Tuning a minibinder against an armadillo repeat protein

The target is an Armadillo repeat-containing domain-containing protein from Aegilops tauschii subsp. strangulata.

Target sequence: MKDLLSSALVEYVIHVLDPANASVITQCGGIPLVVQCLSSPVKNTVNYALGALYYLCNPSTKNEILKPDVHRIIRDYSAAGAVNSSFSNLANAFLDKHVNS

Starting binder sequence: SPLTPAQKAKLEKTKKKARKFLELVKKVEVPGKAGEVKRMVEEIERMVDRAENMRDLILAAYKAVKLYNFVEKALEEAEAQ

All structures and binding effects here are computed rather than measured, so experiments might show something different.

Trial 1. How would you characterise the effect of L24V on binding?

Result: Predicted binding is essentially unchanged. On the binder's first helix, Leu24 rests against target Leu4. The smaller valine keeps that contact and also meets target Leu5, so either greasy side chain seems adequate. The starting design remains the baseline, the best so far.

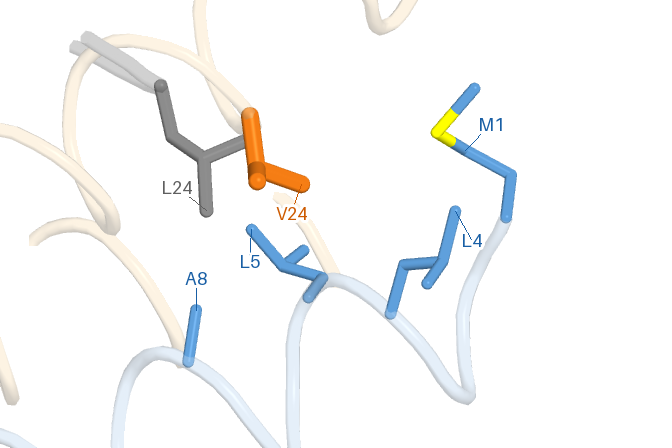
L24V near target Met1, Leu4, Leu5 and Ala8, with the old side chain gray, the new one orange and target residues blue. Only one of the repeated predictions is pictured each time, with dashes for its possible hydrogen bonds; the discussion ignores those that don't recur across predictions.

Trial 2. Does A60G push affinity up or down?

Result: Neither direction, the prediction suggests. Position 60, on the binder's third helix, only grazes target Tyr12 as either alanine or glycine. Elsewhere, contacts with target Cys28 and a salt bridge from binder Lys10 to target Asp18 disappear at no evident cost. The baseline stays.

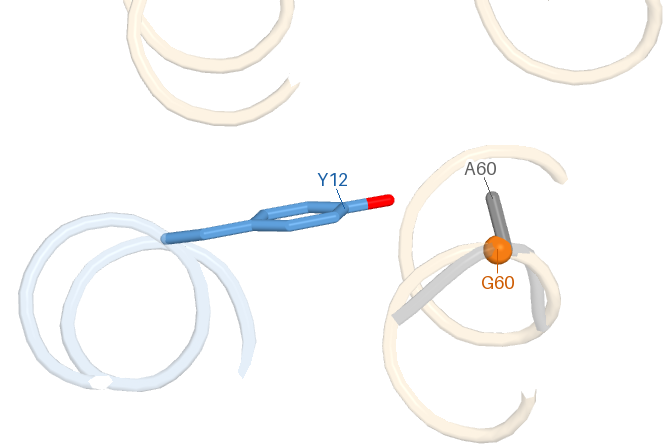
A60G beside target Tyr12, with the old binder laid onto the new pose.

Trial 3. What happens when the binder carries A18K, L57H and A64E?

Result: Predicted binding deteriorates sharply. In the baseline, binder Ala18 and Ala64 lie against target Tyr12, while the backbone of binder Leu57 hydrogen-bonds to it. Surrounding that ring with polar and charged groups plausibly spoils its pocket, but the variant cannot be placed reliably, so its contacts are unknown. The swaps are dropped.

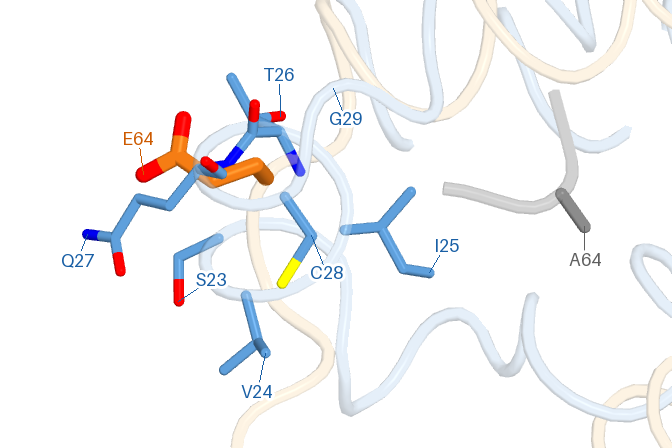
A64E with target residues Ser23 through Gly29, the variant laid onto the earlier design's pose.

Trial 4. True or false: Y62K makes the binder weaker?

Result: False, it is predicted to become much stronger. Tyr62 on the binder's third helix touches target Gly29, whereas lysine lies against target Val24 and Cys28. Binder Val65 and Lys66 also reach Cys28, and binder Tyr68 meets target Leu33, though a few other contacts go. Lys62 forms no salt bridge, so the benefit may come from a flexible chain letting the helix settle better. This becomes the baseline.

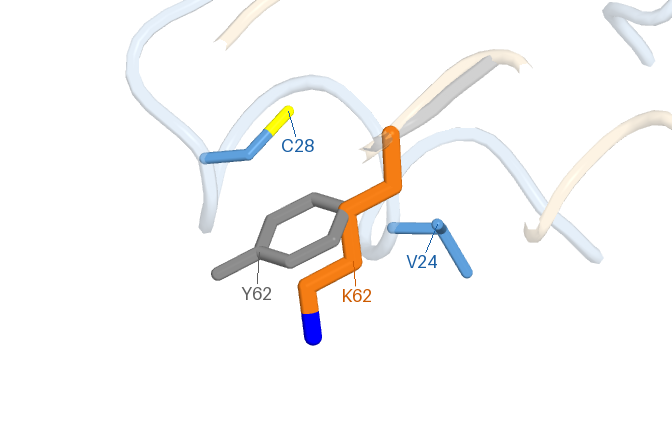
Y62K beside target Val24 and Cys28, with the old binder laid onto the new pose.

Trial 5. Does the V48W variant bind less or more avidly than the baseline?

Result: Far less avidly, as modelled. Val48 on the binder's second helix hardly reaches target Tyr12, while tryptophan presses against it and adds a hydrogen bond. However, binder Lys62 loses target Val24, and binder Lys66 loses target Cys28. The bulky ring may disturb how the third helix sits. Val48 stays.

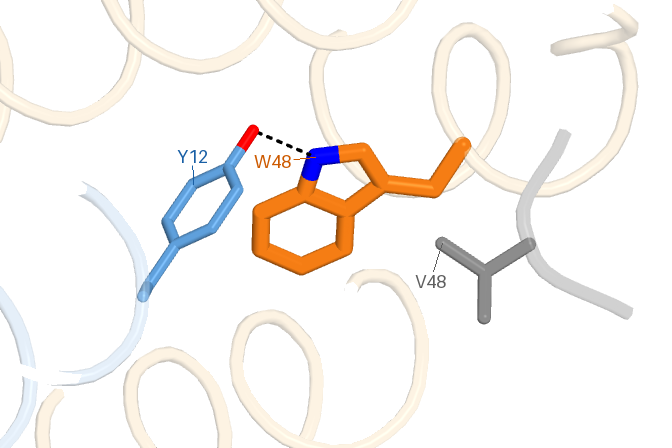
V48W next to target Tyr12.

Trial 6. Would a variant with V28S, V65I and N69M bind more weakly or more strongly?

Result: Probably neither; the predictions are roughly equal. On the binder's third helix, Ile65 keeps valine's contacts with target Leu9 and Cys28 and adds Val13 and Ile25. Binder Met69 touches target Gly29 but gives up asparagine's hydrogen bond to its backbone, and Ser28, in a binder loop, keeps target Met1 but loses Leu5. Gains and losses may cancel, and the baseline holds.

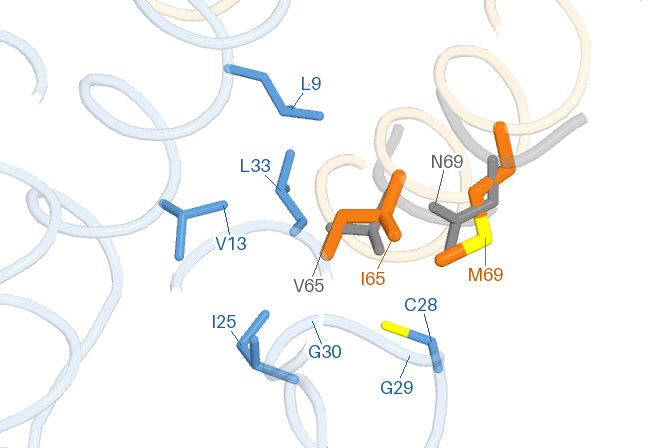
V65I and N69M among target Leu9, Val13, Ile25, Cys28 and Gly29.

Trial 7. How would you describe binding after K17E, A61E and E72D?

Result: Predicted binding is severely impaired. Lys17 on the binder's first helix pairs with target Glu11, and glutamate puts a like charge there instead. Binder Glu61 keeps alanine's hold on target Tyr12 but pushes a charge among the target's hydrophobic Val13, Val16 and Ile25. Either could hurt, while binder Asp72 preserves the salt bridge to target Lys2. None is kept.

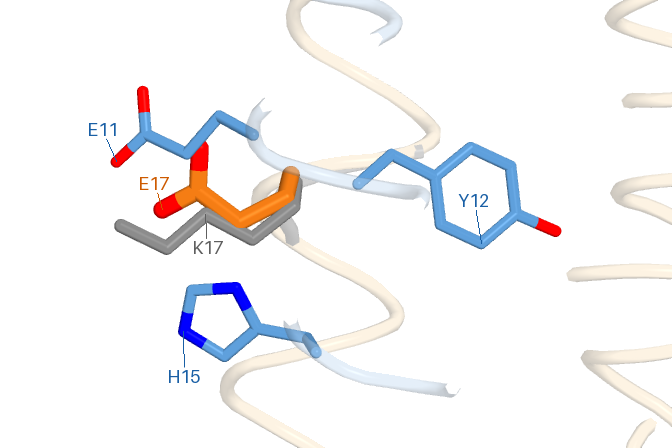
K17E beside target Glu11, Tyr12 and His15.

Trial 8. In your opinion, do E43D, I58L and V65I move affinity up or down?

Result: Up, according to the prediction. Binder Ile65 extends valine's reach to target Val13, Ile25 and Gly30, plausibly filling this nonpolar patch better. Binder Leu58 touches target Val16, Asn21, Val24 and Ile25 just as isoleucine does, and position 43 on the second helix has no lasting target contact either way. Ile65 is a tempting explanation, but it brings no net gain with its partners in trial 6, so the credit stays shared. All three enter the baseline.

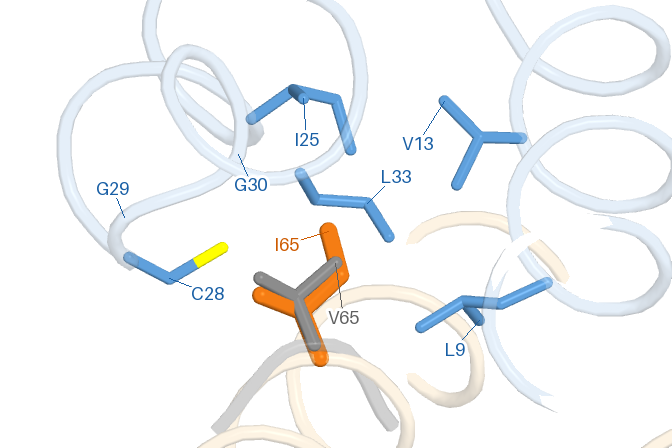
V65I among target Leu9, Val13, Ile25, Cys28 and Gly30.

Trial 9. What becomes of binding with F21G, L24Y and V28A?

Result: It is expected to deteriorate. Phe21 on the binder's first helix covers target Leu5, Ala8 and Leu9, and glycine leaves that patch nearly bare, perhaps loosening the helix too. In the binder's loop, Ala28 loses most of valine's contact with target Met1 and Leu5. Binder Tyr24 adds target Ala8 to Leu4, apparently too little to compensate. The baseline stands.

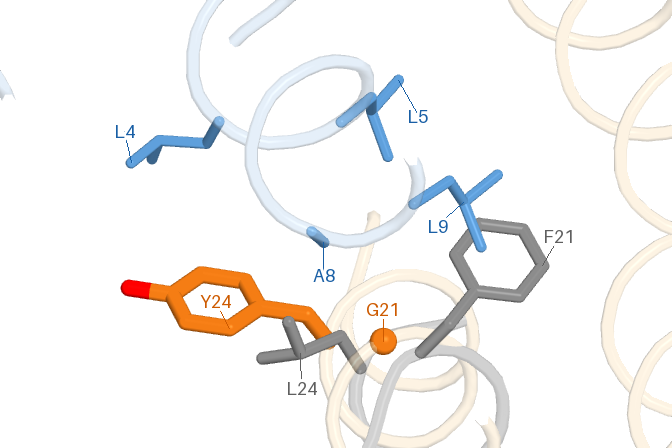
L24Y and F21G facing target Leu4, Leu5, Ala8 and Leu9.

Trial 10. True or false: T14Y, V48M and A61I together weaken binding?

Result: True, modelled binding becomes much weaker. On the binder's first helix, Tyr14 loses threonine's contact with target Tyr12 and hydrogen-bonds to target Asn21 and the His15 backbone. Binder Ile61 reaches target Val13 and Val16 but loses the backbone hydrogen bond to Tyr12, which binder Met48, like valine, only brushes. The whole binder shifts, suggesting too much bulk around that ring. The swaps are discarded.

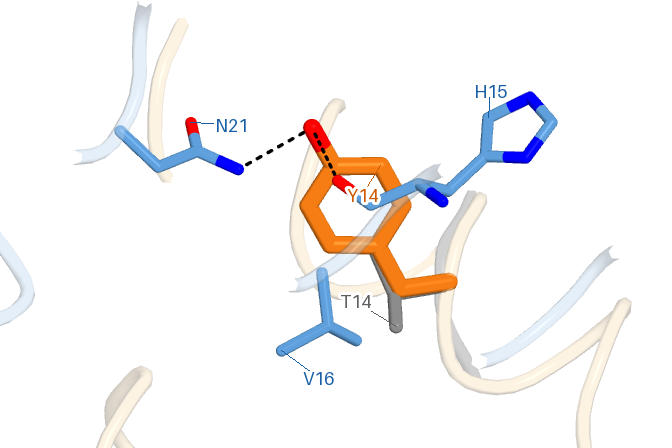
T14Y near target His15, Val16 and Asn21, with the old binder laid onto the new pose.

Trial 11. With K17L, L58V and K62D, is the target bound less or more avidly?

Result: Much less avidly, by prediction. Binder Leu17 still lies against target Glu11, Tyr12 and His15 but cannot form lysine's salt bridge. On the binder's third helix, the shorter Val58 loses target Ile25, and Asp62 loses target Val24. A short, charged aspartate seems poorly suited to this greasy patch, although the trial cannot single out one swap. The baseline is unchanged.

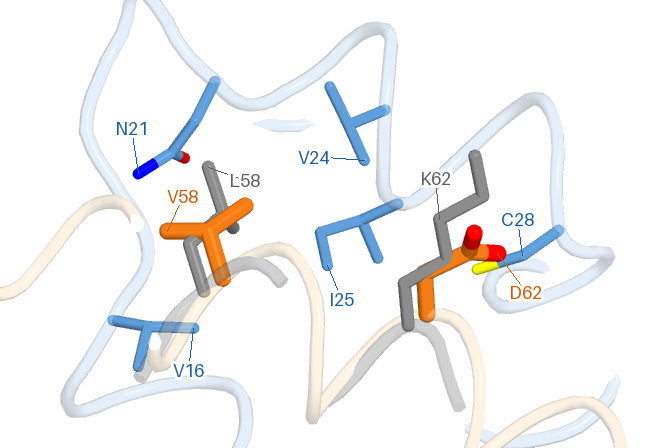
L58V and K62D near target Val16, Asn21, Val24, Ile25 and Cys28.

Trial 12. Would K17Q, L58Y and K62R give a weaker binder or a stronger one?

Result: Far weaker, the prediction says. Binder Gln17 trades the salt bridge for hydrogen bonds to target Glu11 and His15, and binder Arg62 keeps lysine's contacts. Binder Tyr58 loses target Val16, while binder Ile65 loses target Leu9. A large ring may fit position 58 poorly, but the contacts do not clearly explain so large a drop. Nothing carries forward.

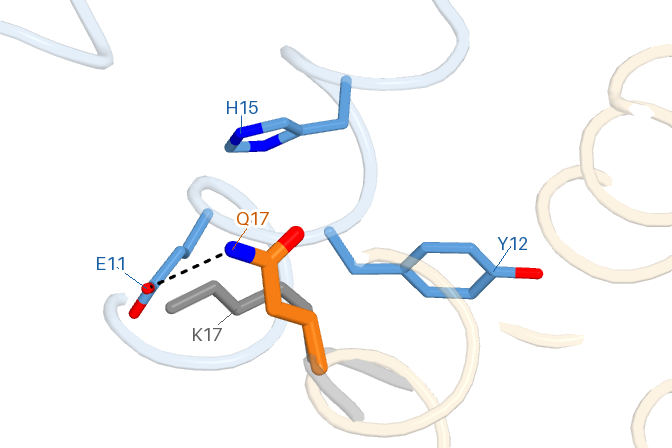
K17Q beside target Glu11, Tyr12 and His15.

Trial 13. How would you sum up the effect of K10E, K13R and L24K?

Result: Computed binding is about the same. All three sit on the binder's first helix. Position 10 only skims target His15 with either charge, and binder Arg13 loses lysine's steady contact with it. Binder Lys24 keeps target Leu4 and adds Ala8, presumably through its hydrocarbon stem. These positions look tolerant, and the baseline stays.

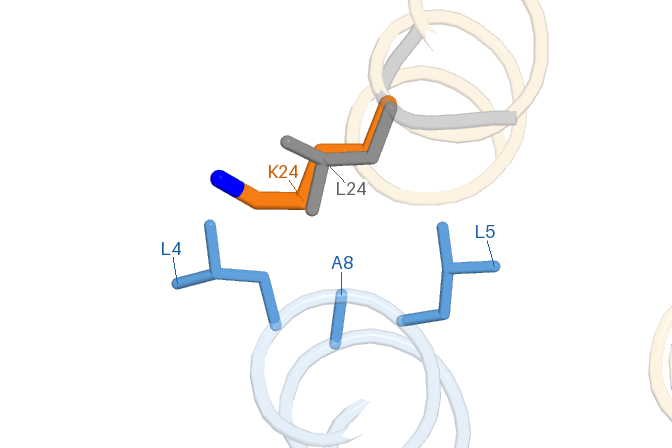
L24K near target Leu4, Leu5 and Ala8.

Trial 14. Do K17N, A18W and L57Y send affinity up or down?

Result: Steeply down, as computed. Binder Trp18 contacts target Val13 instead of Tyr12, and binder Tyr57 loses the backbone hydrogen bond to Tyr12. Binder Asn17 keeps that ring but lets go of target Glu11 and His15. With binder Lys20 and Phe21 now meeting Tyr12, the large side chains seem to have crowded it out of its pocket. All three are dropped.

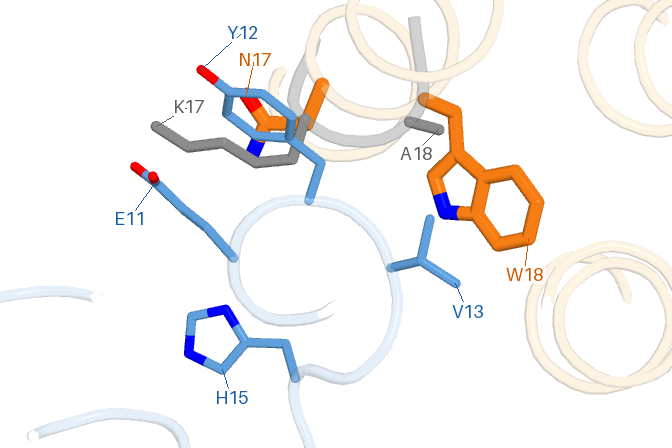
K17N and A18W near target Glu11, Tyr12, Val13 and His15.

Trial 15. What happens to binding when the binder carries K17N, F21L and L58Q?

Result: It is predicted to deteriorate greatly. Binder Asn17 hydrogen-bonds to target His15, but the salt bridges from binder positions 17 and 20 to target Glu11 both go. Binder Leu21 falls short of target Leu5. Binder Gln58 gives up target Val24 and Ile25 for hydrogen bonds to target Asp18, Asn21 and the Val16 backbone. Such bonds compete with water and may not repay the lost hydrophobic contact. The baseline holds.

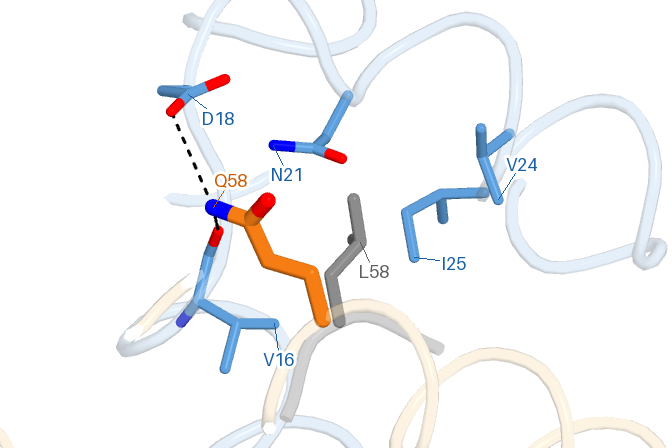
L58Q among target Val16, Asp18, Asn21, Val24 and Ile25.

Trial 16. True or false: K17L, A60I and Y68V make a weaker binder?

Result: False, it is predicted to be stronger. Binder Ile60 rests on target Tyr12, which alanine scarcely reaches, and binder Leu17 keeps target Glu11, Tyr12 and His15 without the salt bridge. On the binder's third helix, Val68 retains target Leu9 and Leu33 but sheds tyrosine's contacts with Leu5 and Ser6 and its hydrogen bond to Gln36. Binder Asn69 gains target Leu33 and a hydrogen bond to the Gly29 backbone, while the first helix loses some contacts.

A snugger nonpolar pocket around Tyr12 may outweigh the losses, though no swap is isolated. Since K17L also appears in trial 11, that drop more likely reflects its partners. All three swaps join the baseline.

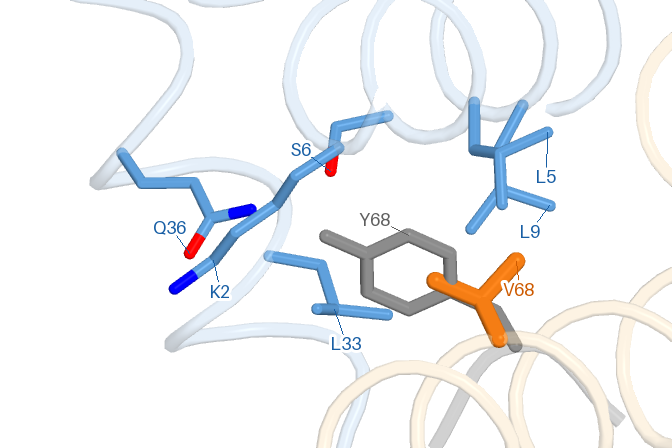
Y68V near target Leu5, Ser6, Leu9, Leu33 and Gln36.

Trial 17. Does a variant with L17P, L58V and I60A bind less or more avidly?

Result: Less avidly, as modelled. Binder Pro17 touches the same residues as leucine, but proline tends to strain a helix. Binder Ala60 largely withdraws from target Tyr12, although binder Ala61 and Ala64 regain interactions with it. Binder Val58 keeps target Asn21 and Val24 and adds Val16. Helix strain or the smaller side chain at 60 could be responsible, as the contacts alone do not settle it. The baseline stays.

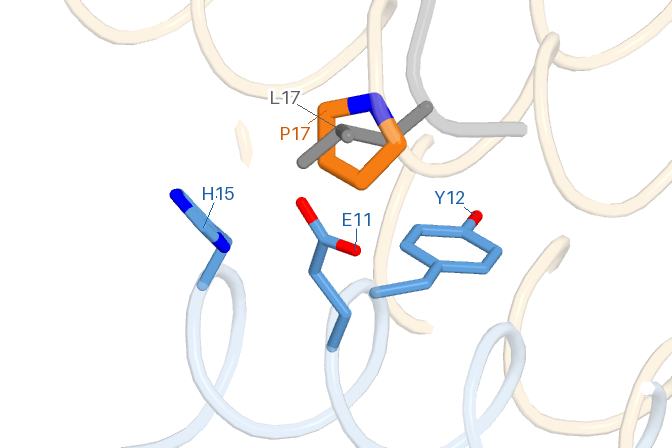
L17P beside target Glu11, Tyr12 and His15.

The best design overall comes from trial 16. It carries K17L, E43D, I58L, A60I, Y62K, V65I and Y68V, has a confidently modelled interface, and is predicted to bind far better than the start.

Final binder sequence: SPLTPAQKAKLEKTKKLARKFLELVKKVEVPGKAGEVKRMVEDIERMVDRAENMRDLLLIAKKAIKLVNFVEKALEEAEAQ

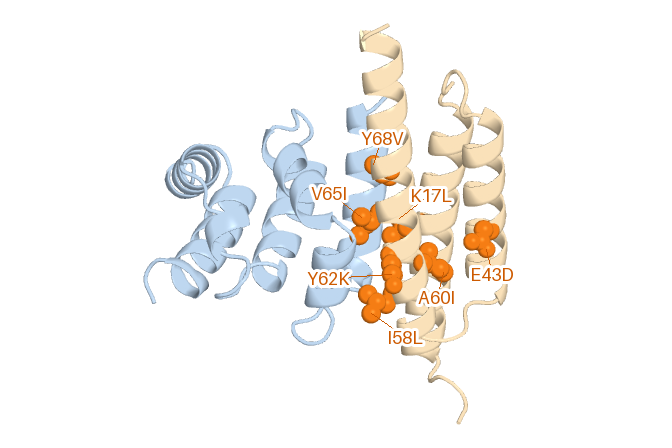
The whole final complex, with the target pale blue, the binder pale orange and the side chains that differ from the start as orange spheres.

So what does this target want? The predictions favor a close, mostly nonpolar pocket around target Tyr12, built from binder Thr14, Leu17 and Ile60, small alanines at 18 and 61, and a backbone hydrogen bond from Leu57. They also favor covering the target's greasy surface. The best binder puts Phe21 on target Ala8 and Leu9, Leu58 on target Val24, Ile65 on target Leu9 and Ile25, and Val68 on target Leu9 and Leu33. Binder Lys62, a long, flexible chain across target Val24 and Cys28, is the only swap predicted to help on its own. Around this core, binder Lys20 and Glu76 pair with target Glu11 and Lys2, respectively.

The predictions disfavor tryptophan at binder position 48. Judging from combined swaps, they also argue against bulk or charge at 18 and 61, shrinking Phe21, a polar or aromatic residue at 58, and an acid at 17 or 62. Extra hydrogen bonds do not appear to make up for a disturbed hydrophobic fit.